The starting design is a 68-residue minibinder that lays its second helix across a largely helical face of its target, a DUF4180 domain-containing protein.

Target sequence: MSTPSPTLVDIGGKRVLQFDAAGPALATGQDTNDLISAAWEHEAEWLALPAARVHPDFFRLETRIAGELIQKFVNYRLQCAVVGDISAYLADSKSLRDFAYETNRGRVFWMLDDMAALTARLTASQG

Starting binder: MNEKERKEKIKILKKHGKKLREIIDNGSGIEDFLEEADLIELLMIVYKENGIITDEDIEDILEFMKRL

A model of the two together, with the target as the first chain:
Amino acid sequence: MSTPSPTLVDIGGKRVLQFDAAGPALATGQDTNDLISAAWEHEAEWLALPAARVHPDFFRLETRIAGELIQKFVNYRLQCAVVGDISAYLADSKSLRDFAYETNRGRVFWMLDDMAALTARLTASQG
Amino acid sequence: MNEKERKEKIKILKKHGKKLREIIDNGSGIEDFLEEADLIELLMIVYKENGIITDEDIEDILEFMKRL
Repeated sequence: MSTPSPTLVDIGGKRVLQFDAAGPALATGQDTNDLISAAWEHEAEWLALPAARVHPDFFRLETRIAGELIQKFVNYRLQCAVVGDISAYLADSKSLRDFAYETNRGRVFWMLDDMAALTARLTASQG
Repeated sequence: MNEKERKEKIKILKKHGKKLREIIDNGSGIEDFLEEADLIELLMIVYKENGIITDEDIEDILEFMKRL
């Protein structure tokens, strides 16, 4: 019936809003304001989006969904990680691989294997 | 700013700008063009937010691309 509400967790001193693995698609290009509102409601600094819920079009760079979402999150000083297996998308797009490499070396948006990887990254960057 | 890193990332953006020109010249199609264009935009966002490049750098790169 209803999707579980996202859970706010503290990881490495950061407030992370963790979205449940089950539920409607996220990062669709139509839900960016809803994601920002959820972050604001919970006073989250990070959103953790399970890869399985992220709409496949997000990973197709030509749709501009990723660019528009990331730019808006930057404007609202919100960081985001997609957590889960995206290896199929990476296999299909050199551009996505190039983006993943560069964005994972930054501090704005990450695409990581799982929550353990996110936890390790946030804990290592405690400052 | 880290000047070495700034110059390195500007080179990466210029390389992708040249690739975008090649896509246009080869007639590879609209999806290839949009994918490369959006990648360039994403990299600019990432590099700017990480403090590696400035708005002036972005303007210079966009001008460079217009003249290719």

At the centre, binder Leu39 and Leu42 rest against target Leu61 and Phe99. Acidic side chains early in the helix face target Arg60, Glu62 and Arg64, while its far end reaches target Val74 and the loop from Gly106 to Val108. All structures and outcomes here are computed predictions, not laboratory measurements. Each mutant is made from, and compared with, the best design so far, called the parent.

## Mutant 1

The substitution p.Leu39Ile is predicted to diminish binding severely. Leucine contacts target Leu61, Ser95, Asp98 and Phe99, whereas the mutant cannot be placed reliably. Since both side chains are hydrophobic, shape is the likely issue: isoleucine branches closer to the backbone.

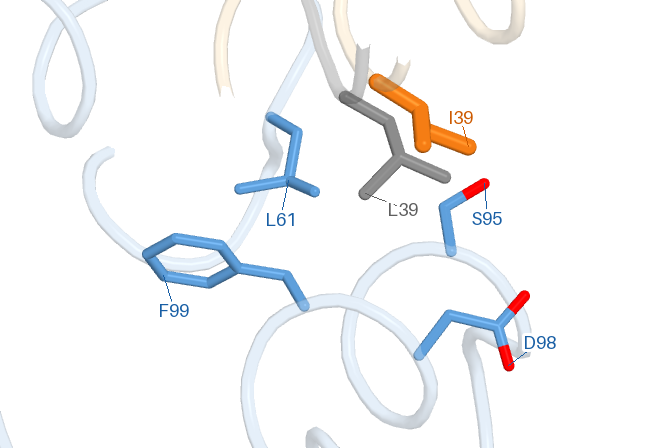
Binder p.Leu39Ile, with the old side chain gray, the new one orange, and target Leu61, Ser95, Asp98 and Phe99 blue. Dashes in these pictures mark polar contacts in a single prediction; the description keeps to bonds found in a majority of the models.

## Mutant 2

With p.Val46Ile, predicted affinity rises. Valine lies against target Thr103; isoleucine also reaches Phe99, plausibly burying more nonpolar surface with its extra carbon. This mutant becomes the parent.

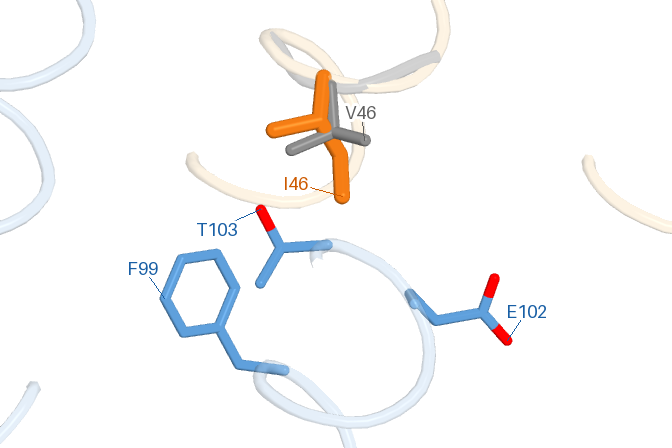
Binder p.Val46Ile beside target Phe99, Glu102 and Thr103.

## Mutant 3

Introducing p.Glu41Leu is predicted to be harmless. A salt bridge to target Arg64 gives way to a glancing contact, so that ion pair appears dispensable. With nothing gained, the parent keeps glutamate.

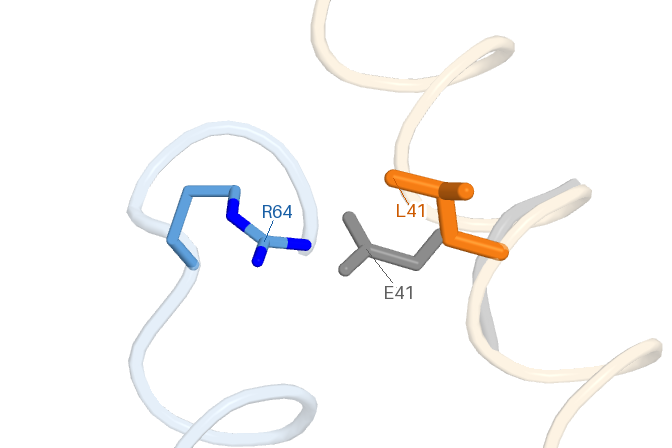
Binder p.Glu41Leu beside target Arg64.

## Mutant 4

Together, p.Glu35Ala, p.Asp38Leu and p.Leu42Ala are predicted to be very harmful, and no dependable complex emerges. They remove side chains that hydrogen-bond to target Ser93, pair with Arg64 and fit against Phe99, respectively. The cost of each cannot be separated.

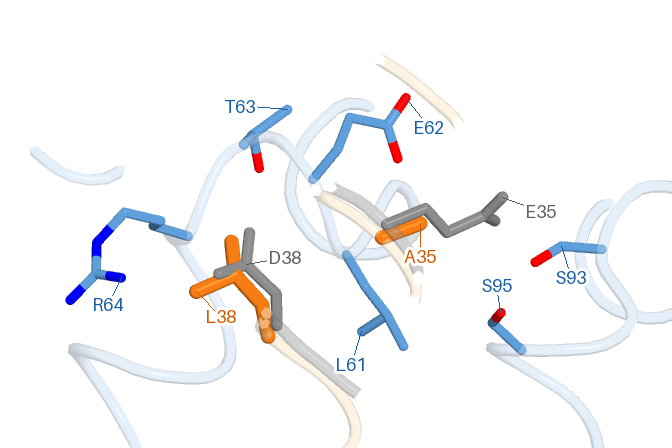
Binder p.Asp38Leu and p.Glu35Ala near target Leu61, Arg64, Ser93 and Ser95.

## Mutant 5

Predicted affinity falls steeply with p.Leu42Phe. Leucine nestles among target Leu61, Gly67 and Phe99, but with phenylalanine the binder's placement becomes uncertain. The bulky, rigid ring may not fit this site.

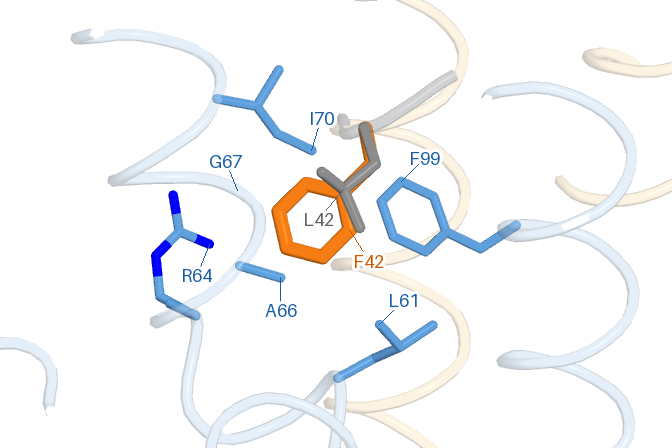
Binder p.Leu42Phe among target Leu61, Gly67 and Phe99.

## Mutant 6

The p.Leu42His mutant is predicted to bind about as well as the parent. Histidine still meets target Leu61 and Phe99, adds Arg64, and hydrogen-bonds to the Gly67 backbone, while binder Glu35 moves its hydrogen bond from target Ser93 to Ser95. A compact ring with a polar partner seems acceptable, although leucine stays.

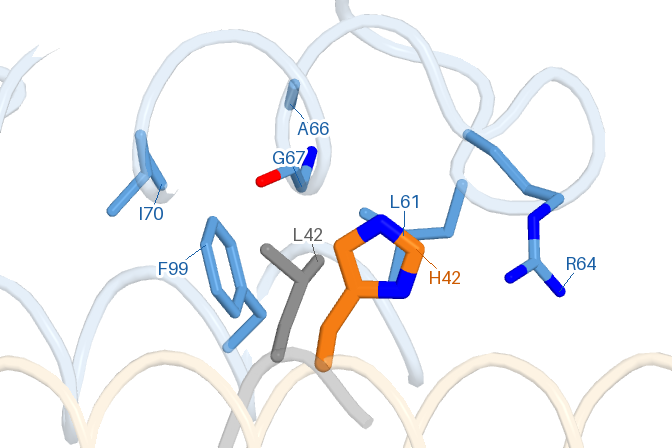
Binder p.Leu42His among target Leu61, Arg64, Gly67 and Phe99.

## Mutant 7

Predicted affinity holds steady with p.Asn50Asp. Aspartate preserves the contact with target Gly106 and the hydrogen bond to the Arg107 backbone, and adds a salt bridge to that arginine. The new pair may only repay the cost of shedding water. Asparagine is retained.

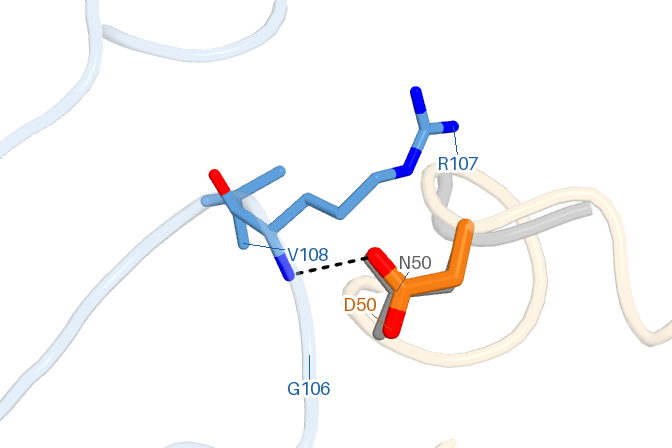
Binder p.Asn50Asp beside target Gly106, Arg107 and Val108.

## Mutant 8

Combining p.Leu34Ala, p.Leu42Val and p.Tyr47Met is predicted to diminish binding greatly. Alanine still touches target Glu62, but valine falls short of Leu61, and methionine lies against Glu102 without tyrosine's hydrogen bond. Either loss could contribute.

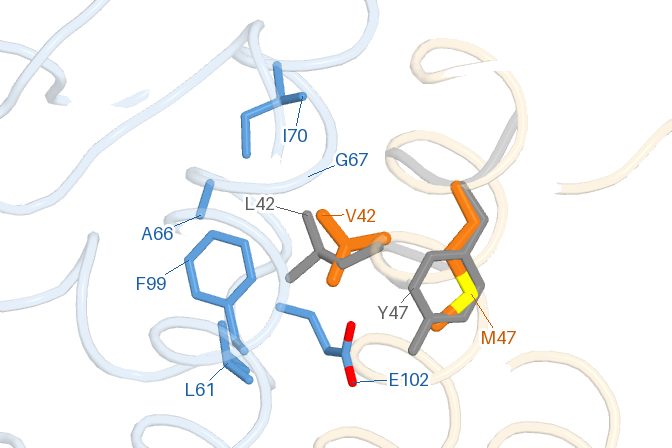
Binder p.Leu42Val and p.Tyr47Met with target Leu61, Gly67, Phe99 and Glu102.

## Mutant 9

The substitution p.Glu49Ala is predicted to boost binding and is carried forward. Alanine keeps the contacts with target Val74 and Val108 and a backbone hydrogen bond to Arg107. Binder Leu42 now reaches target Ala66, and binder Ile46 reaches target Val108. Removing a charge from beside the valines may let the helix settle more closely.

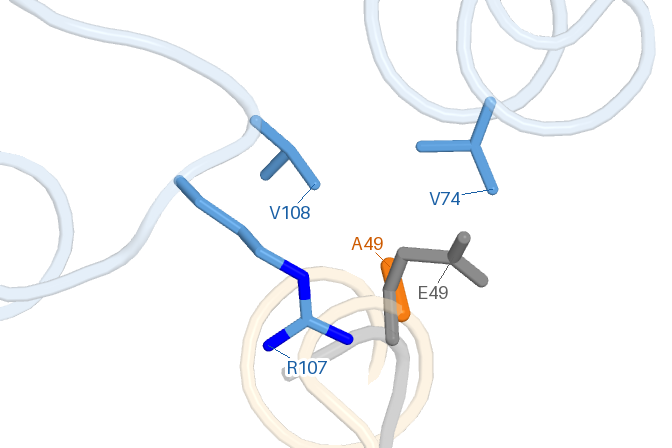
Binder p.Glu49Ala beside target Val74, Arg107 and Val108.

## Mutant 10

A mutant carrying p.Ile12His, p.Leu39Gln and p.Asn50Trp is predicted to bind far worse. The binder sits differently: glutamine meets target Val74 and Asn75, far from leucine's site, and tryptophan leaves the loop for target Arg64, Gly67 and Glu68. Histidine makes no lasting contact where isoleucine grazed target Glu102. New contacts need not compensate for a lost arrangement.

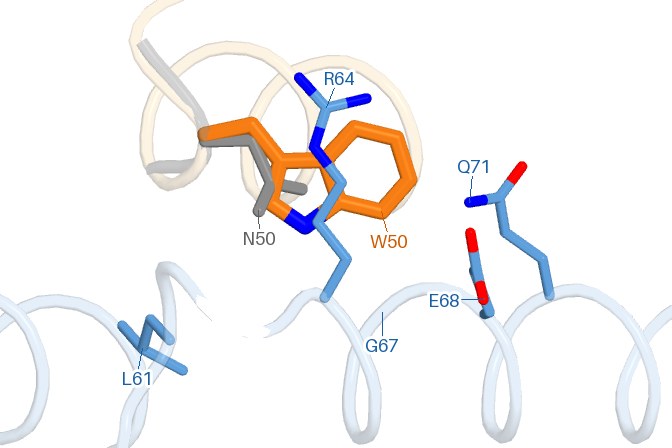
Binder p.Asn50Trp near target Arg64, Gly67 and Glu68, with the old binder superimposed on the new pose.

## Mutant 11

With p.Glu31Gln, p.Leu34Phe and p.Ile45Val, predicted affinity falls. Glutamine removes a like charge near target Glu62, while phenylalanine and valine keep their respective target partners, Glu62 and Gln71. Binder Ala49 loses its backbone hydrogen bond, but the contacts offer no clear explanation.

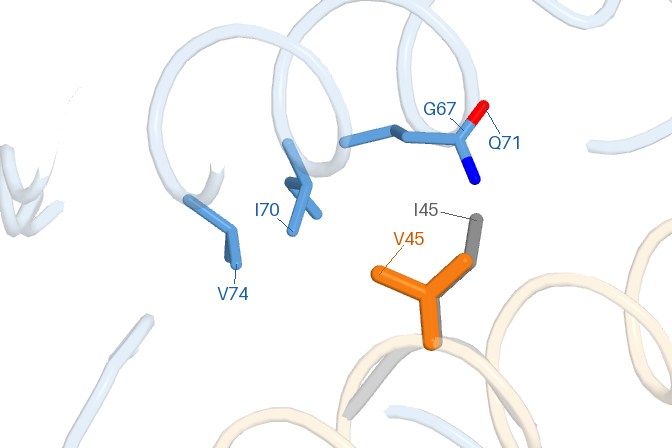
Binder p.Ile45Val near target Gly67, Ile70, Gln71 and Val74.

## Mutant 12

The reversion p.Ile46Val is predicted to be neutral. Valine holds target Phe99 and Val108 but gives up Glu102 and Thr103. The backbone hydrogen bond of binder Ala49 also goes, apparently at little cost. Isoleucine stays, though it may matter less in this parent, where valine too reaches target Phe99.

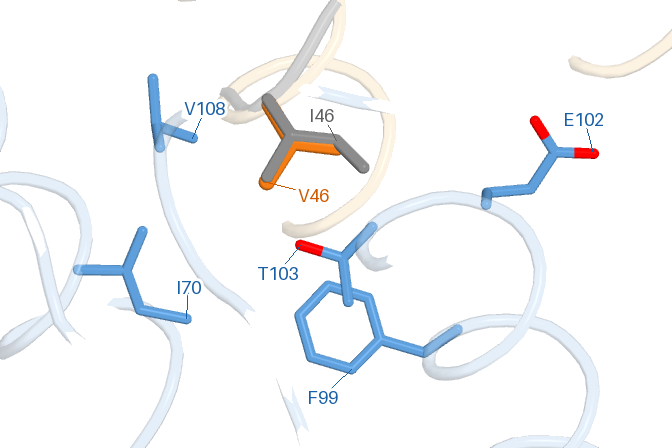
Binder p.Ile46Val among target Phe99, Glu102, Thr103 and Val108.

## Mutant 13

Predicted binding is essentially unchanged by p.Ile45Leu. Leucine extends the contact from target Gln71 to Gly67 and Ile70, but binder Leu42 loses target Ala66 and binder Ala49 its hydrogen bond. Gains and losses may cancel, and the parent stands.

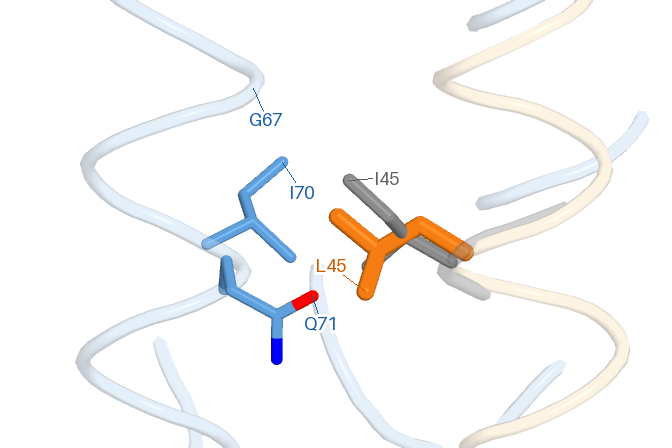
Binder p.Ile45Leu beside target Gly67, Ile70 and Gln71.

## Mutant 14

The set p.Glu35Asp, p.Asp38Arg and p.Leu39Ile is predicted to be harmful. Arginine puts a positive charge beside target Arg64 in place of a salt bridge, the new aspartate bonds to target Ser95 instead of Ser93, and isoleucine loses target Asp98. Isoleucine does occupy leucine's site here, so its earlier difficulty seems to depend on context.

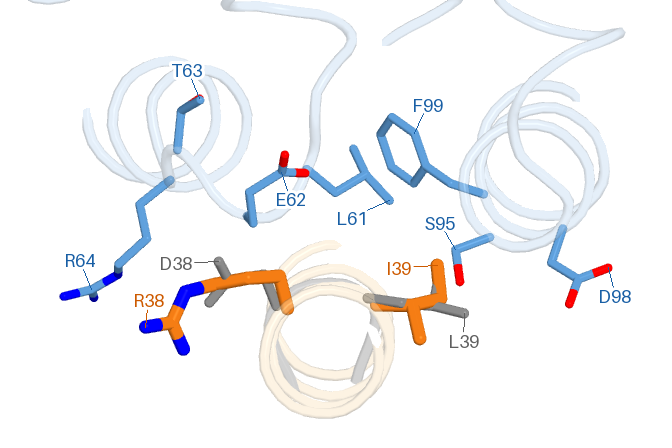
Binder p.Asp38Arg and p.Leu39Ile with target Leu61, Arg64, Asp98 and Phe99.

## Mutant 15

Predicted affinity falls sharply with p.Leu42Pro, p.Ile46Phe and p.Asn50Ser. Proline loses target Ala66 and Gly67 and may distort the binder helix. Phenylalanine trades target Phe99 for Ile70, and the hydrogen bonds to target Arg107 vanish with serine. No single cause is isolated.

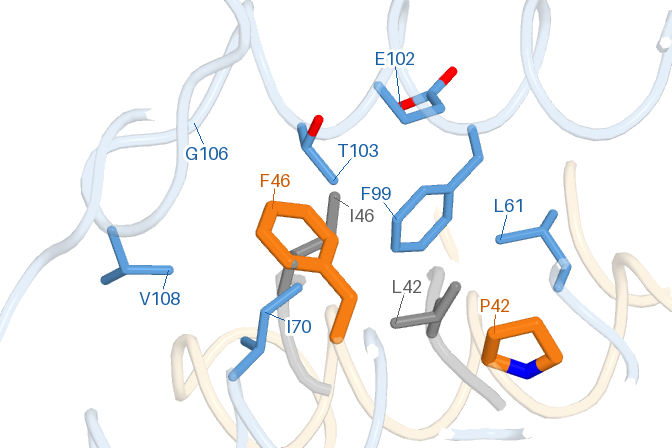
Binder p.Ile46Phe and p.Leu42Pro with target Leu61, Ile70, Phe99 and Val108.

## Mutant 16

In the first helix, p.His16Glu is predicted to be harmless but is not kept. Histidine only brushes target Asp98. Glutamate brings a like charge nearby, probably tolerated because the site is peripheral.

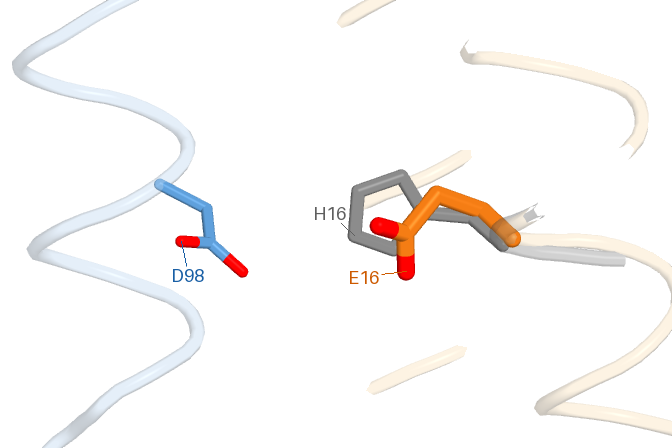
Binder p.His16Glu near target Asp98.

## Mutant 17

The p.Ile45Asn mutant is predicted to bind worse. Packing against target Gln71 becomes a hydrogen bond, and contacts with target Leu61, Glu62 and Ala66 are lost further along the helix. A nonpolar side chain here seems to seat the binder better.

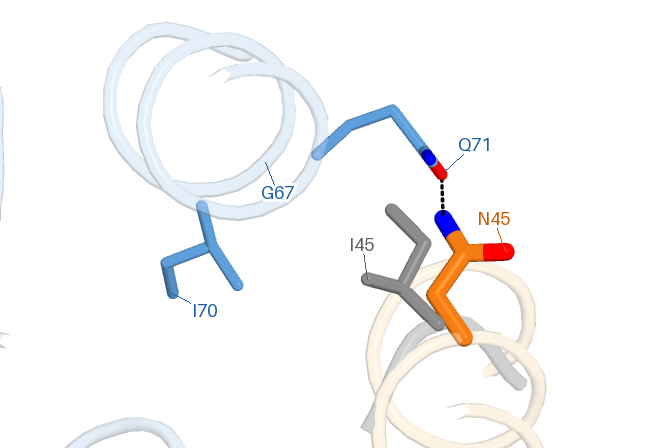
Binder p.Ile45Asn beside target Gly67, Ile70 and Gln71.

## Mutant 18

Jointly, p.Glu35Met, p.Leu39Ala and p.Leu42Tyr are predicted to diminish binding drastically, leaving no trustworthy placement. Methionine cannot reproduce the hydrogen bond to target Ser93, and both central leucines are replaced. Tyrosine may crowd the site as phenylalanine seemed to, though it is not tested alone.

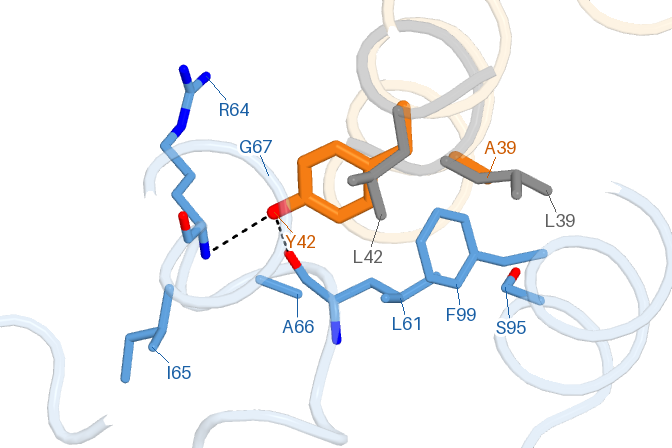
Binder p.Leu42Tyr and p.Leu39Ala with target Leu61, Gly67, Ser95 and Phe99.

## Mutant 19

The combination of p.Ala37Leu, p.Asp38Ser and p.Ile45Leu is predicted to be helpful and is adopted. Serine exchanges the salt bridge with target Arg64 for a hydrogen bond to the Leu61 backbone. Binder Leu37 grazes target Arg64, where alanine had no stable contact, and binder Leu45 adds target Ile70. Because p.Ile45Leu alone is neutral, the gain probably needs at least one of its companions.

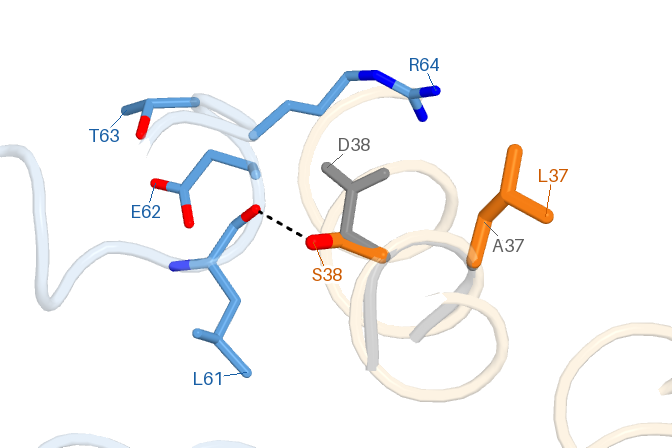
Binder p.Asp38Ser and p.Ala37Leu beside target Leu61, Glu62, Thr63 and Arg64.

## The resulting design

The best design carries p.Ala37Leu, p.Asp38Ser, p.Ile45Leu, p.Val46Ile and p.Glu49Ala. It is predicted to bind far better than the start, with a confidently modelled interface.

Final binder: MNEKERKEKIKILKKHGKKLREIIDNGSGIEDFLEELSLIELLMLIYKANGIITDEDIEDILEFMKRL

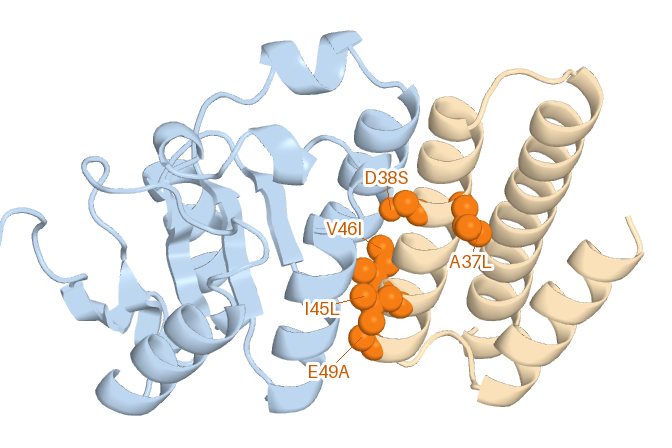
The final complex, with the target pale blue, the binder pale orange and side chains that differ from the start as orange spheres.

The predictions favor a helix anchored by binder Leu39 and Leu42 on target Leu61 and Phe99. Leucine fares best at position 39, while position 42 accepts leucine or histidine. Further along, they favor leucine or isoleucine at 45, an aliphatic side chain at 46 that reaches target Phe99, and alanine over glutamate at 49.

Around this core, the best model has hydrogen bonds from binder Glu35, Ser38, Tyr47 and Asn50 to target Ser93, the Leu61 backbone, Glu102 and the Arg107 backbone, respectively, although their separate contributions are unresolved. Removing a salt bridge at binder position 41 or adding one at 50 makes little predicted difference.

The predictions disfavor isoleucine at 39, phenylalanine at 42 and asparagine at 45. Less certainly, since they appear only in combinations, they also argue against arginine at 38, alanine or glutamine at 39, and alanine, valine, proline or tyrosine at 42.